# Nanobody substitutions against Caligidae archease

The target is archease from Caligidae: MEQVHATQESDPDRSTVGYEYLDHTADVQIHSWASTLREAIEQSALGLFNYMTDLQKVESKSILVLKADGHDLESLLYNFLDECLYHFHAEEYFVASEIEIIDFDRRPKETESLSITARLIGETFDLSKHTPGTEIKAITYSAMQIHENDSFSQIFVIVDI

The starting nanobody, numbered sequentially like the target: QVQLQESGGGLVQAGGSLRLSCAASGSTSDILAMTWYRQAPGKQREWVATMLDDGSTFYASSVEGRFTLSRDNAKNTVYLQMNSLKPEDTAVYYCNLQGTRRDYWGQGTQVTVSS

A model of the two together, with the target as the first chain:
Amino acid sequence: MEQVHATQESDPDRSTVGYEYLDHTADVQIHSWASTLREAIEQSALGLFNYMTDLQKVESKSILVLKADGHDLESLLYNFLDECLYHFHAEEYFVASEIEIIDFDRRPKETESLSITARLIGETFDLSKHTPGTEIKAITYSAMQIHENDSFSQIFVIVDI
Amino acid sequence: QVQLQESGGGLVQAGGSLRLSCAASGSTSDILAMTWYRQAPGKQREWVATMLDDGSTFYASSVEGRFTLSRDNAKNTVYLQMNSLKPEDTAVYYCNLQGTRRDYWGQGTQVTVSS
Repeated sequence: MEQVHATQESDPDRSTVGYEYLDHTADVQIHSWASTLREAIEQSALGLFNYMTDLQKVESKSILVLKADGHDLESLLYNFLDECLYHFHAEEYFVASEIEIIDFDRRPKETESLSITARLIGETFDLSKHTPGTEIKAITYSAMQIHENDSFSQIFVIVDI
Repeated sequence: QVQLQESGGGLVQAGGSLRLSCAASGSTSDILAMTWYRQAPGKQREWVATMLDDGSTFYASSVEGRFTLSRDNAKNTVYLQMNSLKPEDTAVYYCNLQGTRRDYWGQGTQVTVSS
């Protein structure tokens, strides 16, 4: 007679929207999810910033508007995350603790690209205030996955560190 | 190059109103957003209100319901109507235009709200 251990319930801390970091060999994989693809993309970008600094210490002092485009969802996602990373590295070292996609054009006319317009709220990264995390060097297409169901969307993105 | 000129600042009693203007000159074809920032003495500069190129507006929670953005495209000017002013609104107000790869800033206009 064998004993069977049954899992009684789902993890009560699991949310219907969020992000997490999964193991990958020489890099990190950002896994993001939400009830909509728009929100899952927002979570991917939040995950990007949170890996580089503790977002709990980021105040809402500045606003940044980003636009990105792409010929498909994968290239759009890549280009959007790359814009976020660019502004963290090259501009005023912007780190966002709030991200809202305010326009998500998924069905452009044949001569146009897919596009995202987003507002990011946060502040300049400052070593006297913020905790440095791990620097992300690049967004990659490696094993990029976008899964969209009626009420649940997921994204997997590998970034170089 | 883009040049910005703020105007409309001044001294006003608490509960009063002011209207700030930000007039832009030069090439503005690549502008994504216009933002009013403010900086009080001894404090960090903070965003106040933002207008996107399509006219959409967003406000910091400290001013929402009291401040309103509008624009006059013929004059290439954005306005900040500030109502129900409080002493804590006292600051230098800066106009910022966000371009695709660079920002443009005005020199600021002083707003002082007396009790």

All structures and binding effects described here come from computation, not experiment.

## L32V and T35A

What happens when two of the binder's CDR1 side chains get smaller?

Prediction: Predicted affinity falls sharply, and no reliable binding pose emerges. In the parent, here the starting design, L32 lies against the target's K67 and T35 against its I63. Shortening both may loosen the fit along this target strand, though their effects can't be separated.

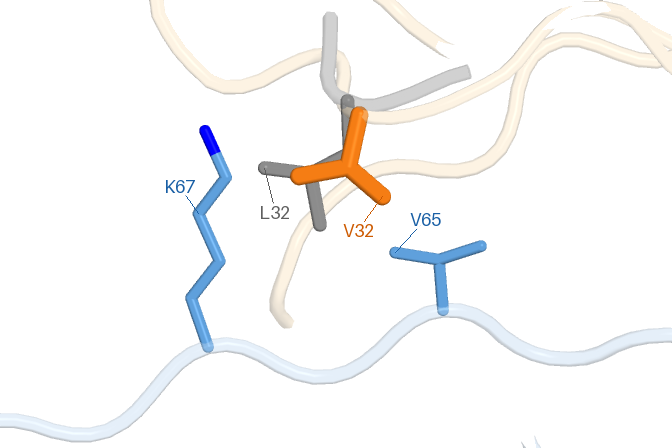
L32V near the target's V65 and K67, with old side chains in gray, new ones in orange and target residues in blue. In every panel, a dashed line is a polar contact in that particular model; the text goes by what most predictions agree on, which may be fewer bonds.

## Q98H

How does histidine compare with glutamine at this CDR3 position?

Prediction: The design is expected to be a far weaker binder. The parent's Q98 rests on the target's V65 and hydrogen-bonds to its backbone, while H98 yields no dependable pose. Histidine can form hydrogen bonds too, but its rigid ring probably can't reproduce glutamine's geometry.

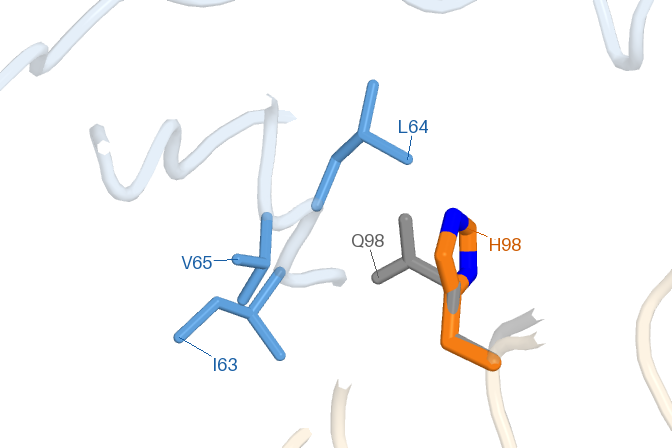
Q98H overlaid on the parent's pose, beside the target's I63, L64 and V65.

## A33W and Q98V

What about tryptophan in CDR1 and valine in CDR3?

Prediction: The predicted effect is strongly negative. Both original residues touch the target's V65, and the variant's placement is uncertain. Valine has no side-chain group to replace Q98's hydrogen bond, and tryptophan may crowd the space alanine occupies.

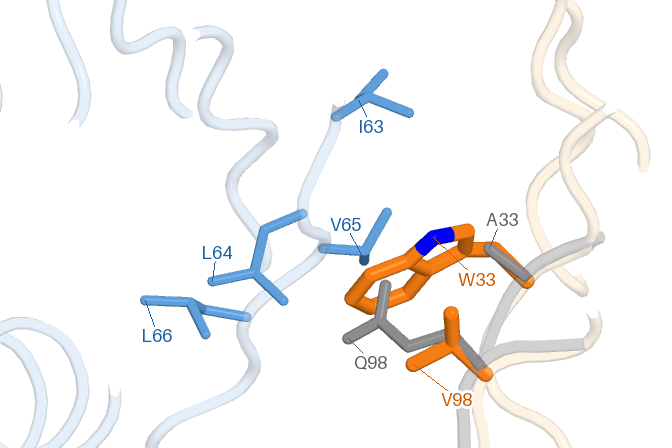
A33W and Q98V on the parent's pose, with target residues I63, L64, V65 and L66.

## L32F and R101Y

How do aromatic rings fare in CDR1 and CDR3?

Prediction: Predicted affinity drops steeply, with no credible pose. The parent's L32 meets the target's K67, while R101 forms a salt bridge with the target's E83 and leans on Y86, both helical. Either ring might fit poorly, and tyrosine also removes the charge.

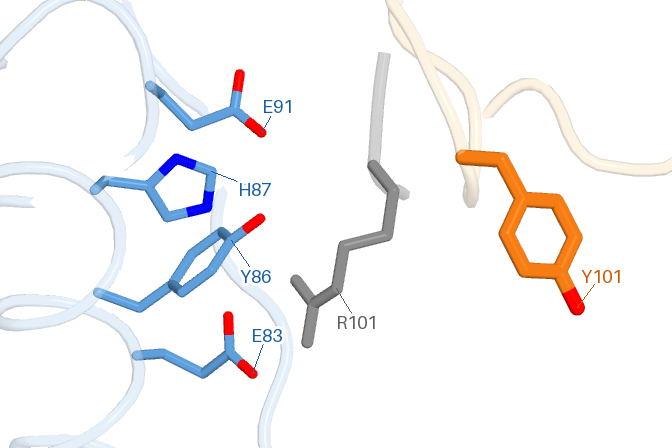
R101Y superimposed on the parent's pose, near the target's E83, Y86, H87 and E91.

## R101M

What if this CDR3 arginine becomes a flexible, uncharged methionine?

Prediction: Predicted affinity rises, and this design becomes the parent. The contacts don't explain why. M101 gives up the salt bridge to the target's E83 and the packing on Y86 without finding a stable partner. The binder's A33 and W47 also lose packing on the target's V65 and K61, respectively. That salt bridge appears dispensable.

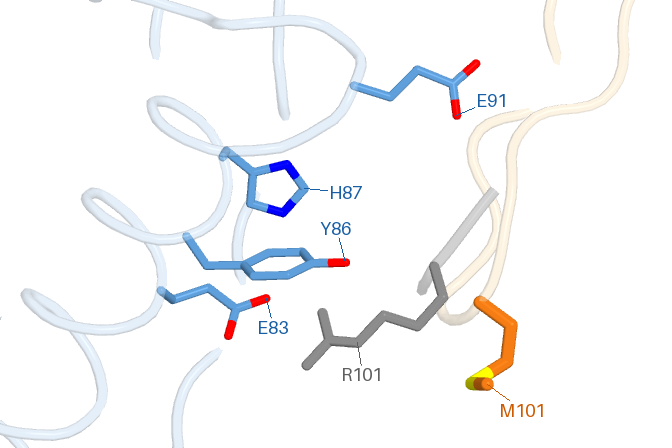
R101M with the target's E83, Y86, H87 and E91.

## D54S

Does exchanging a CDR2 aspartate for serine matter?

Prediction: A much weaker binder is expected. D54 has no lasting contact with the target, yet S54 leaves the complex without a trustworthy pose. Aspartate might support the loop's shape, but the contacts offer no explanation.

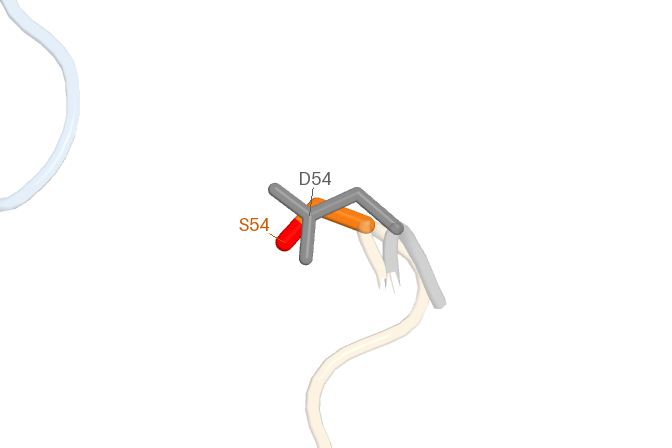
D54S overlaid on the parent's pose, with no target residue close enough to draw.

## L32S and D103Y

What follows from serine in CDR1 and tyrosine in CDR3?

Prediction: The predicted effect is large and negative, and the pose is unresolved. In this parent, L32 sits against the target's V65, and D103 has no regular partner. Small, polar serine would plausibly give up that hydrophobic contact, although the tyrosine could also be responsible.

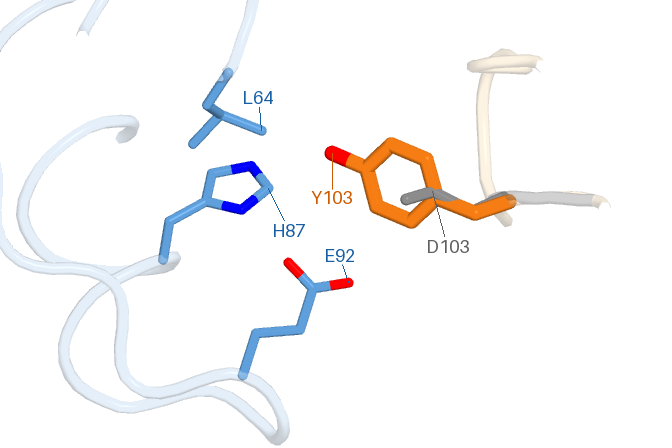
D103Y on the parent's pose, near the target's L64, H87 and E92.

## A33M, T50W and Q98W

How does a larger side chain in each CDR affect the design?

Prediction: Predicted affinity falls a long way, and no convincing pose remains. The parent's A33 grazes the target's V65, T50 contacts its I63, and Q98 bonds to its V65 backbone. So much added bulk along one strand may hold the proteins apart, besides displacing that hydrogen bond.

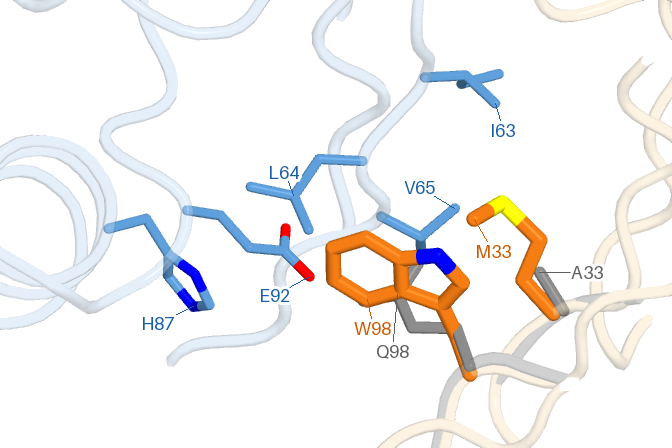
A33M and Q98W superimposed on the parent's pose, with the target's I63, L64, V65, H87 and E92.

## G99K, T100R and D103S

What does a more positively charged CDR3 do?

Prediction: This design is expected to be a stronger binder, and it becomes the parent. None of the old residues holds a steady target contact, nor does K99 or S103. R100, however, forms salt bridges with the target's D69 and E83 and a hydrogen bond to its K67 backbone. The binder's A33, W47 and M101 gain packing on the target's V65, K61 and Y86, respectively.

A long, positive side chain suits this acidic patch, but the gain belongs to the three substitutions together.

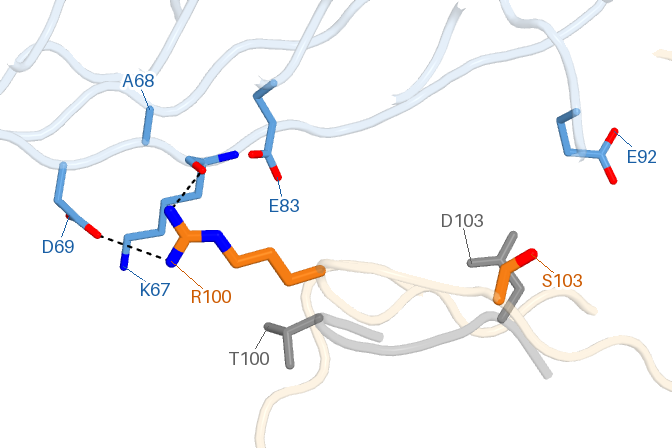
T100R and D103S with the target's K67, A68, D69, E83 and E92.

## Q98I and R100L

What if two polar CDR3 residues turn hydrophobic?

Prediction: Predicted affinity falls heavily, with no reliable pose. Isoleucine can't supply Q98's hydrogen bond to the target's V65 backbone. Leucine likewise can't supply R100's bond to the target's K67 backbone or its salt bridges to D69 and E83. Either loss could contribute.

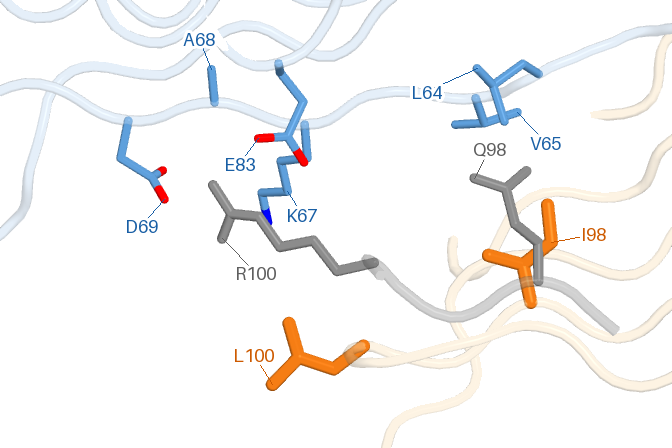
Q98I and R100L on the parent's pose, beside the target's L64, V65, K67, A68, D69 and E83.

## A33W, T50L and R102N

How does the binder respond to this combination across its three CDRs?

Prediction: It is expected to bind far more weakly, and its position on the target is uncertain. In the parent, A33 contacts the target's V65, T50 only brushes its I63, and R102 has no stable partner. Crowding at position 33 would fit the earlier tryptophan and methionine results, but none of these designs tests it alone.

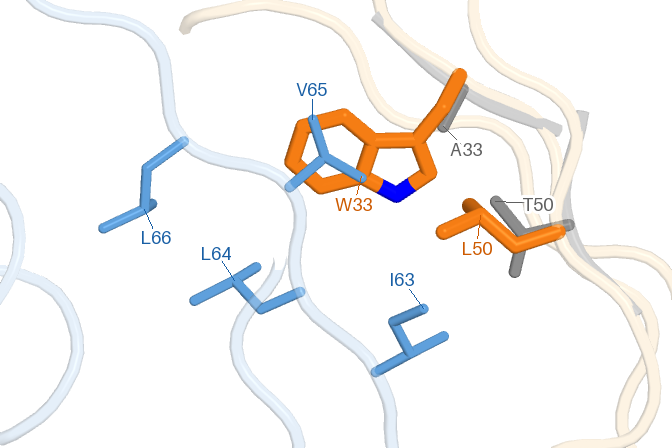
A33W and T50L overlaid on the parent's pose, with the target's I63, L64, V65 and L66.

## T28I and L52I

What does isoleucine do in CDR1 and CDR2?

Prediction: The predicted effect is positive, and both substitutions carry forward. Position 28 makes no persistent target contact before or after. I52, like the leucine it replaces, nestles against the target's V65 and I102. Nearby, the binder's L32 gains packing on the target's K67, and D53 forms a salt bridge with that lysine. A subtle settling of the loops could explain the gain, but neither substitution can be singled out.

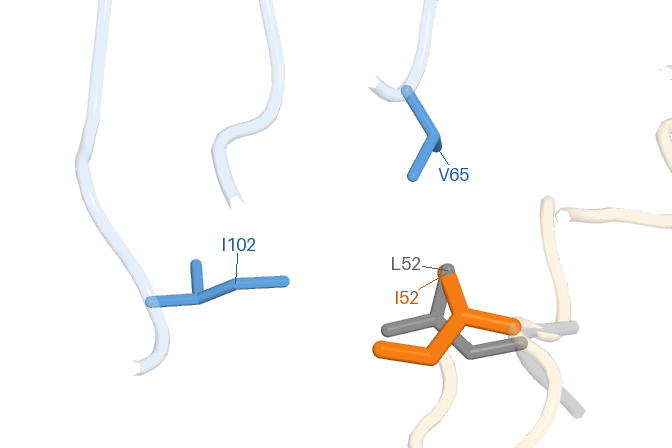
L52I beside the target's V65 and I102.

## T50G and I52Y

What if one CDR2 side chain disappears while another grows?

Prediction: Predicted affinity plunges, and the pose is no longer dependable. The parent's T50 covers the target's I63, and I52 covers its V65 and I102. Glycine may leave a gap over this hydrophobic surface, while tyrosine may be too bulky.

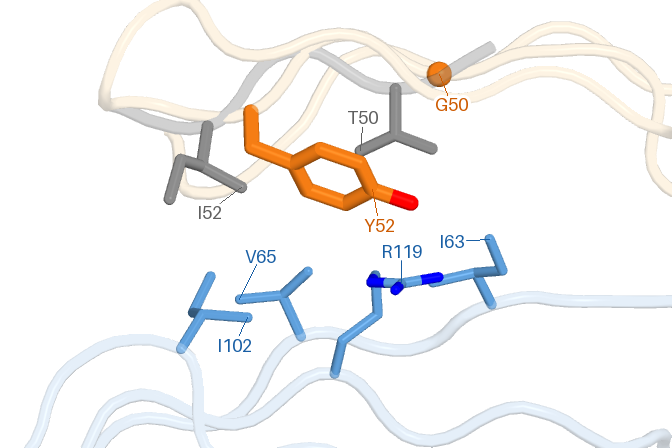
T50G and I52Y with the target's I63, V65, I102 and R119.

## I52M and F58L

How do methionine and leucine compare at these CDR2 positions?

Prediction: A weaker binder is expected. M52 keeps isoleucine's contacts with the target's V65 and I102. F58 spans the target's I102 and R119, but L58 reaches only R119. Losing the broad ring is a plausible cause, though it isn't tested alone. The binder's R100 regains a salt bridge to the target's D69, which doesn't offset the decline.

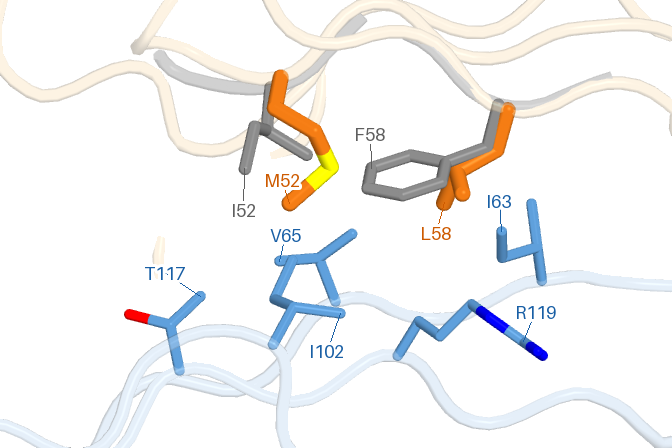
I52M and F58L near the target's I63, V65, I102, T117 and R119.

## T50I, I52L and R100N

What comes of two aliphatic substitutions in CDR2 and an asparagine in CDR3?

Prediction: Predicted affinity is essentially unchanged, and the parent stays. I50 lies on the target's I63, as threonine does. L52 keeps the target's V65 but loses I102. In this parent R100 only skims the target's K67, E83 and H87, so N100, with no steady contact, may give up little. Gains and losses could also be cancelling.

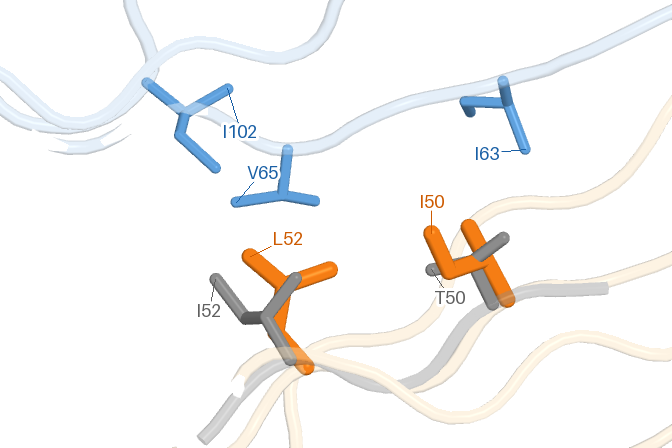
T50I and I52L with the target's I63, V65 and I102.

## D30G and T50I

How does isoleucine in CDR2 fare alongside glycine in CDR1?

Prediction: Predicted affinity rises, giving a new parent. Neither D30 nor G30 has a consistent target contact, and position 50 stays on the target's I63. Isoleucine keeps threonine's branching but replaces the hydroxyl with hydrocarbon, which should suit that nonpolar partner. Glycine may also contribute by changing the loop.

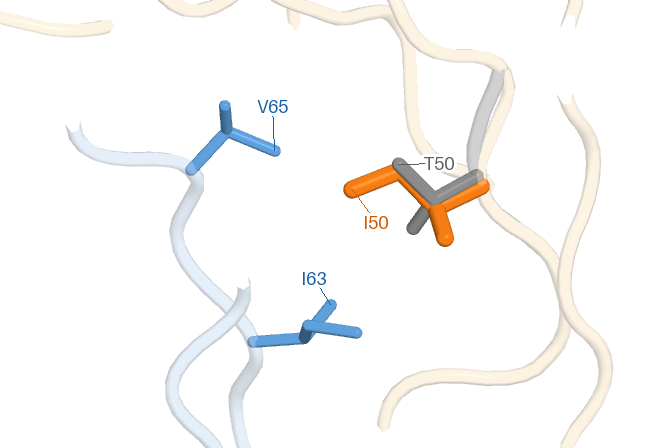
T50I beside the target's I63 and V65.

## M101T

What happens with a shorter, more polar side chain at this CDR3 position?

Prediction: The predicted effect is neutral, and M101 is retained. Both residues rest against the target's Y86, suggesting that this contact doesn't need methionine's length.

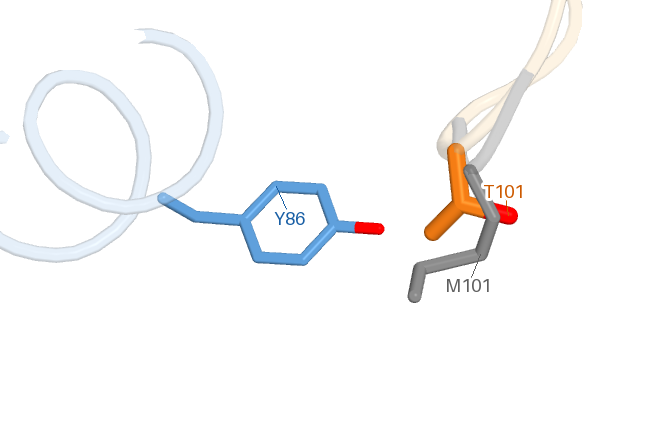
M101T next to the target's Y86.

## The resulting design

The best design carries T28I, D30G, T50I, L52I, G99K, T100R, R101M and D103S. It has a confidently modelled interface and is expected to be a far stronger binder than the starting nanobody.

Its sequence is: QVQLQESGGGLVQAGGSLRLSCAASGSISGILAMTWYRQAPGKQREWVAIMIDDGSTFYASSVEGRFTLSRDNAKNTVYLQMNSLKPEDTAVYYCNLQKRMRSYWGQGTQVTVSS

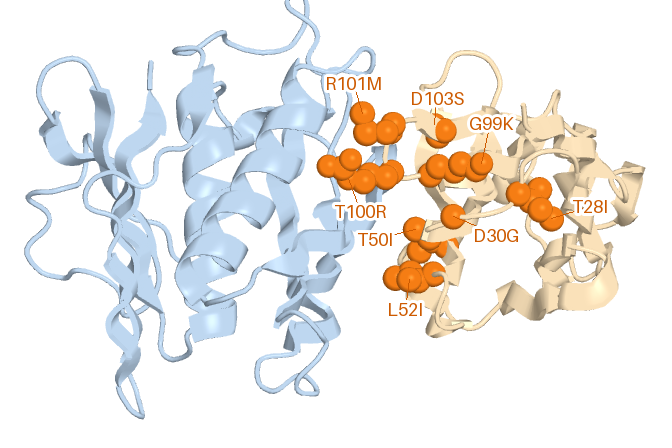
The final complex, with the target in pale blue, the binder in pale orange and substituted side chains as orange spheres.

## What this target wants

The predictions favor a close fit along the target strand from K61 to K67. The binder's framework supplies an anchor, though no design varies it. Y37 and W47 pack on the strand and hydrogen-bond to its backbone, E46 pairs with the target's K61, and Q44 bonds to its E123.

Over the target's I63, V65 and I102, the favored binder residues are medium-sized and hydrophobic at 50 and 52, and aromatic at 58. The binder's L32 and negatively charged D53 meet the target's K67. Glutamine is preferred at binder position 98, probably for its hydrogen bond to the target's V65 backbone.

The target's helical surface seems more forgiving. The binder's R100 pairs with E83 there, though a design with asparagine holds level, and either methionine or threonine at 101 can meet Y86.

The predictions argue against replacing the binder's Q98 or D54, each very costly on its own. With less certainty, since these substitutions come in groups, they also disfavor changing L32, shrinking T35 or F58, enlarging A33, and placing glycine or tryptophan at 50 or tyrosine at 52.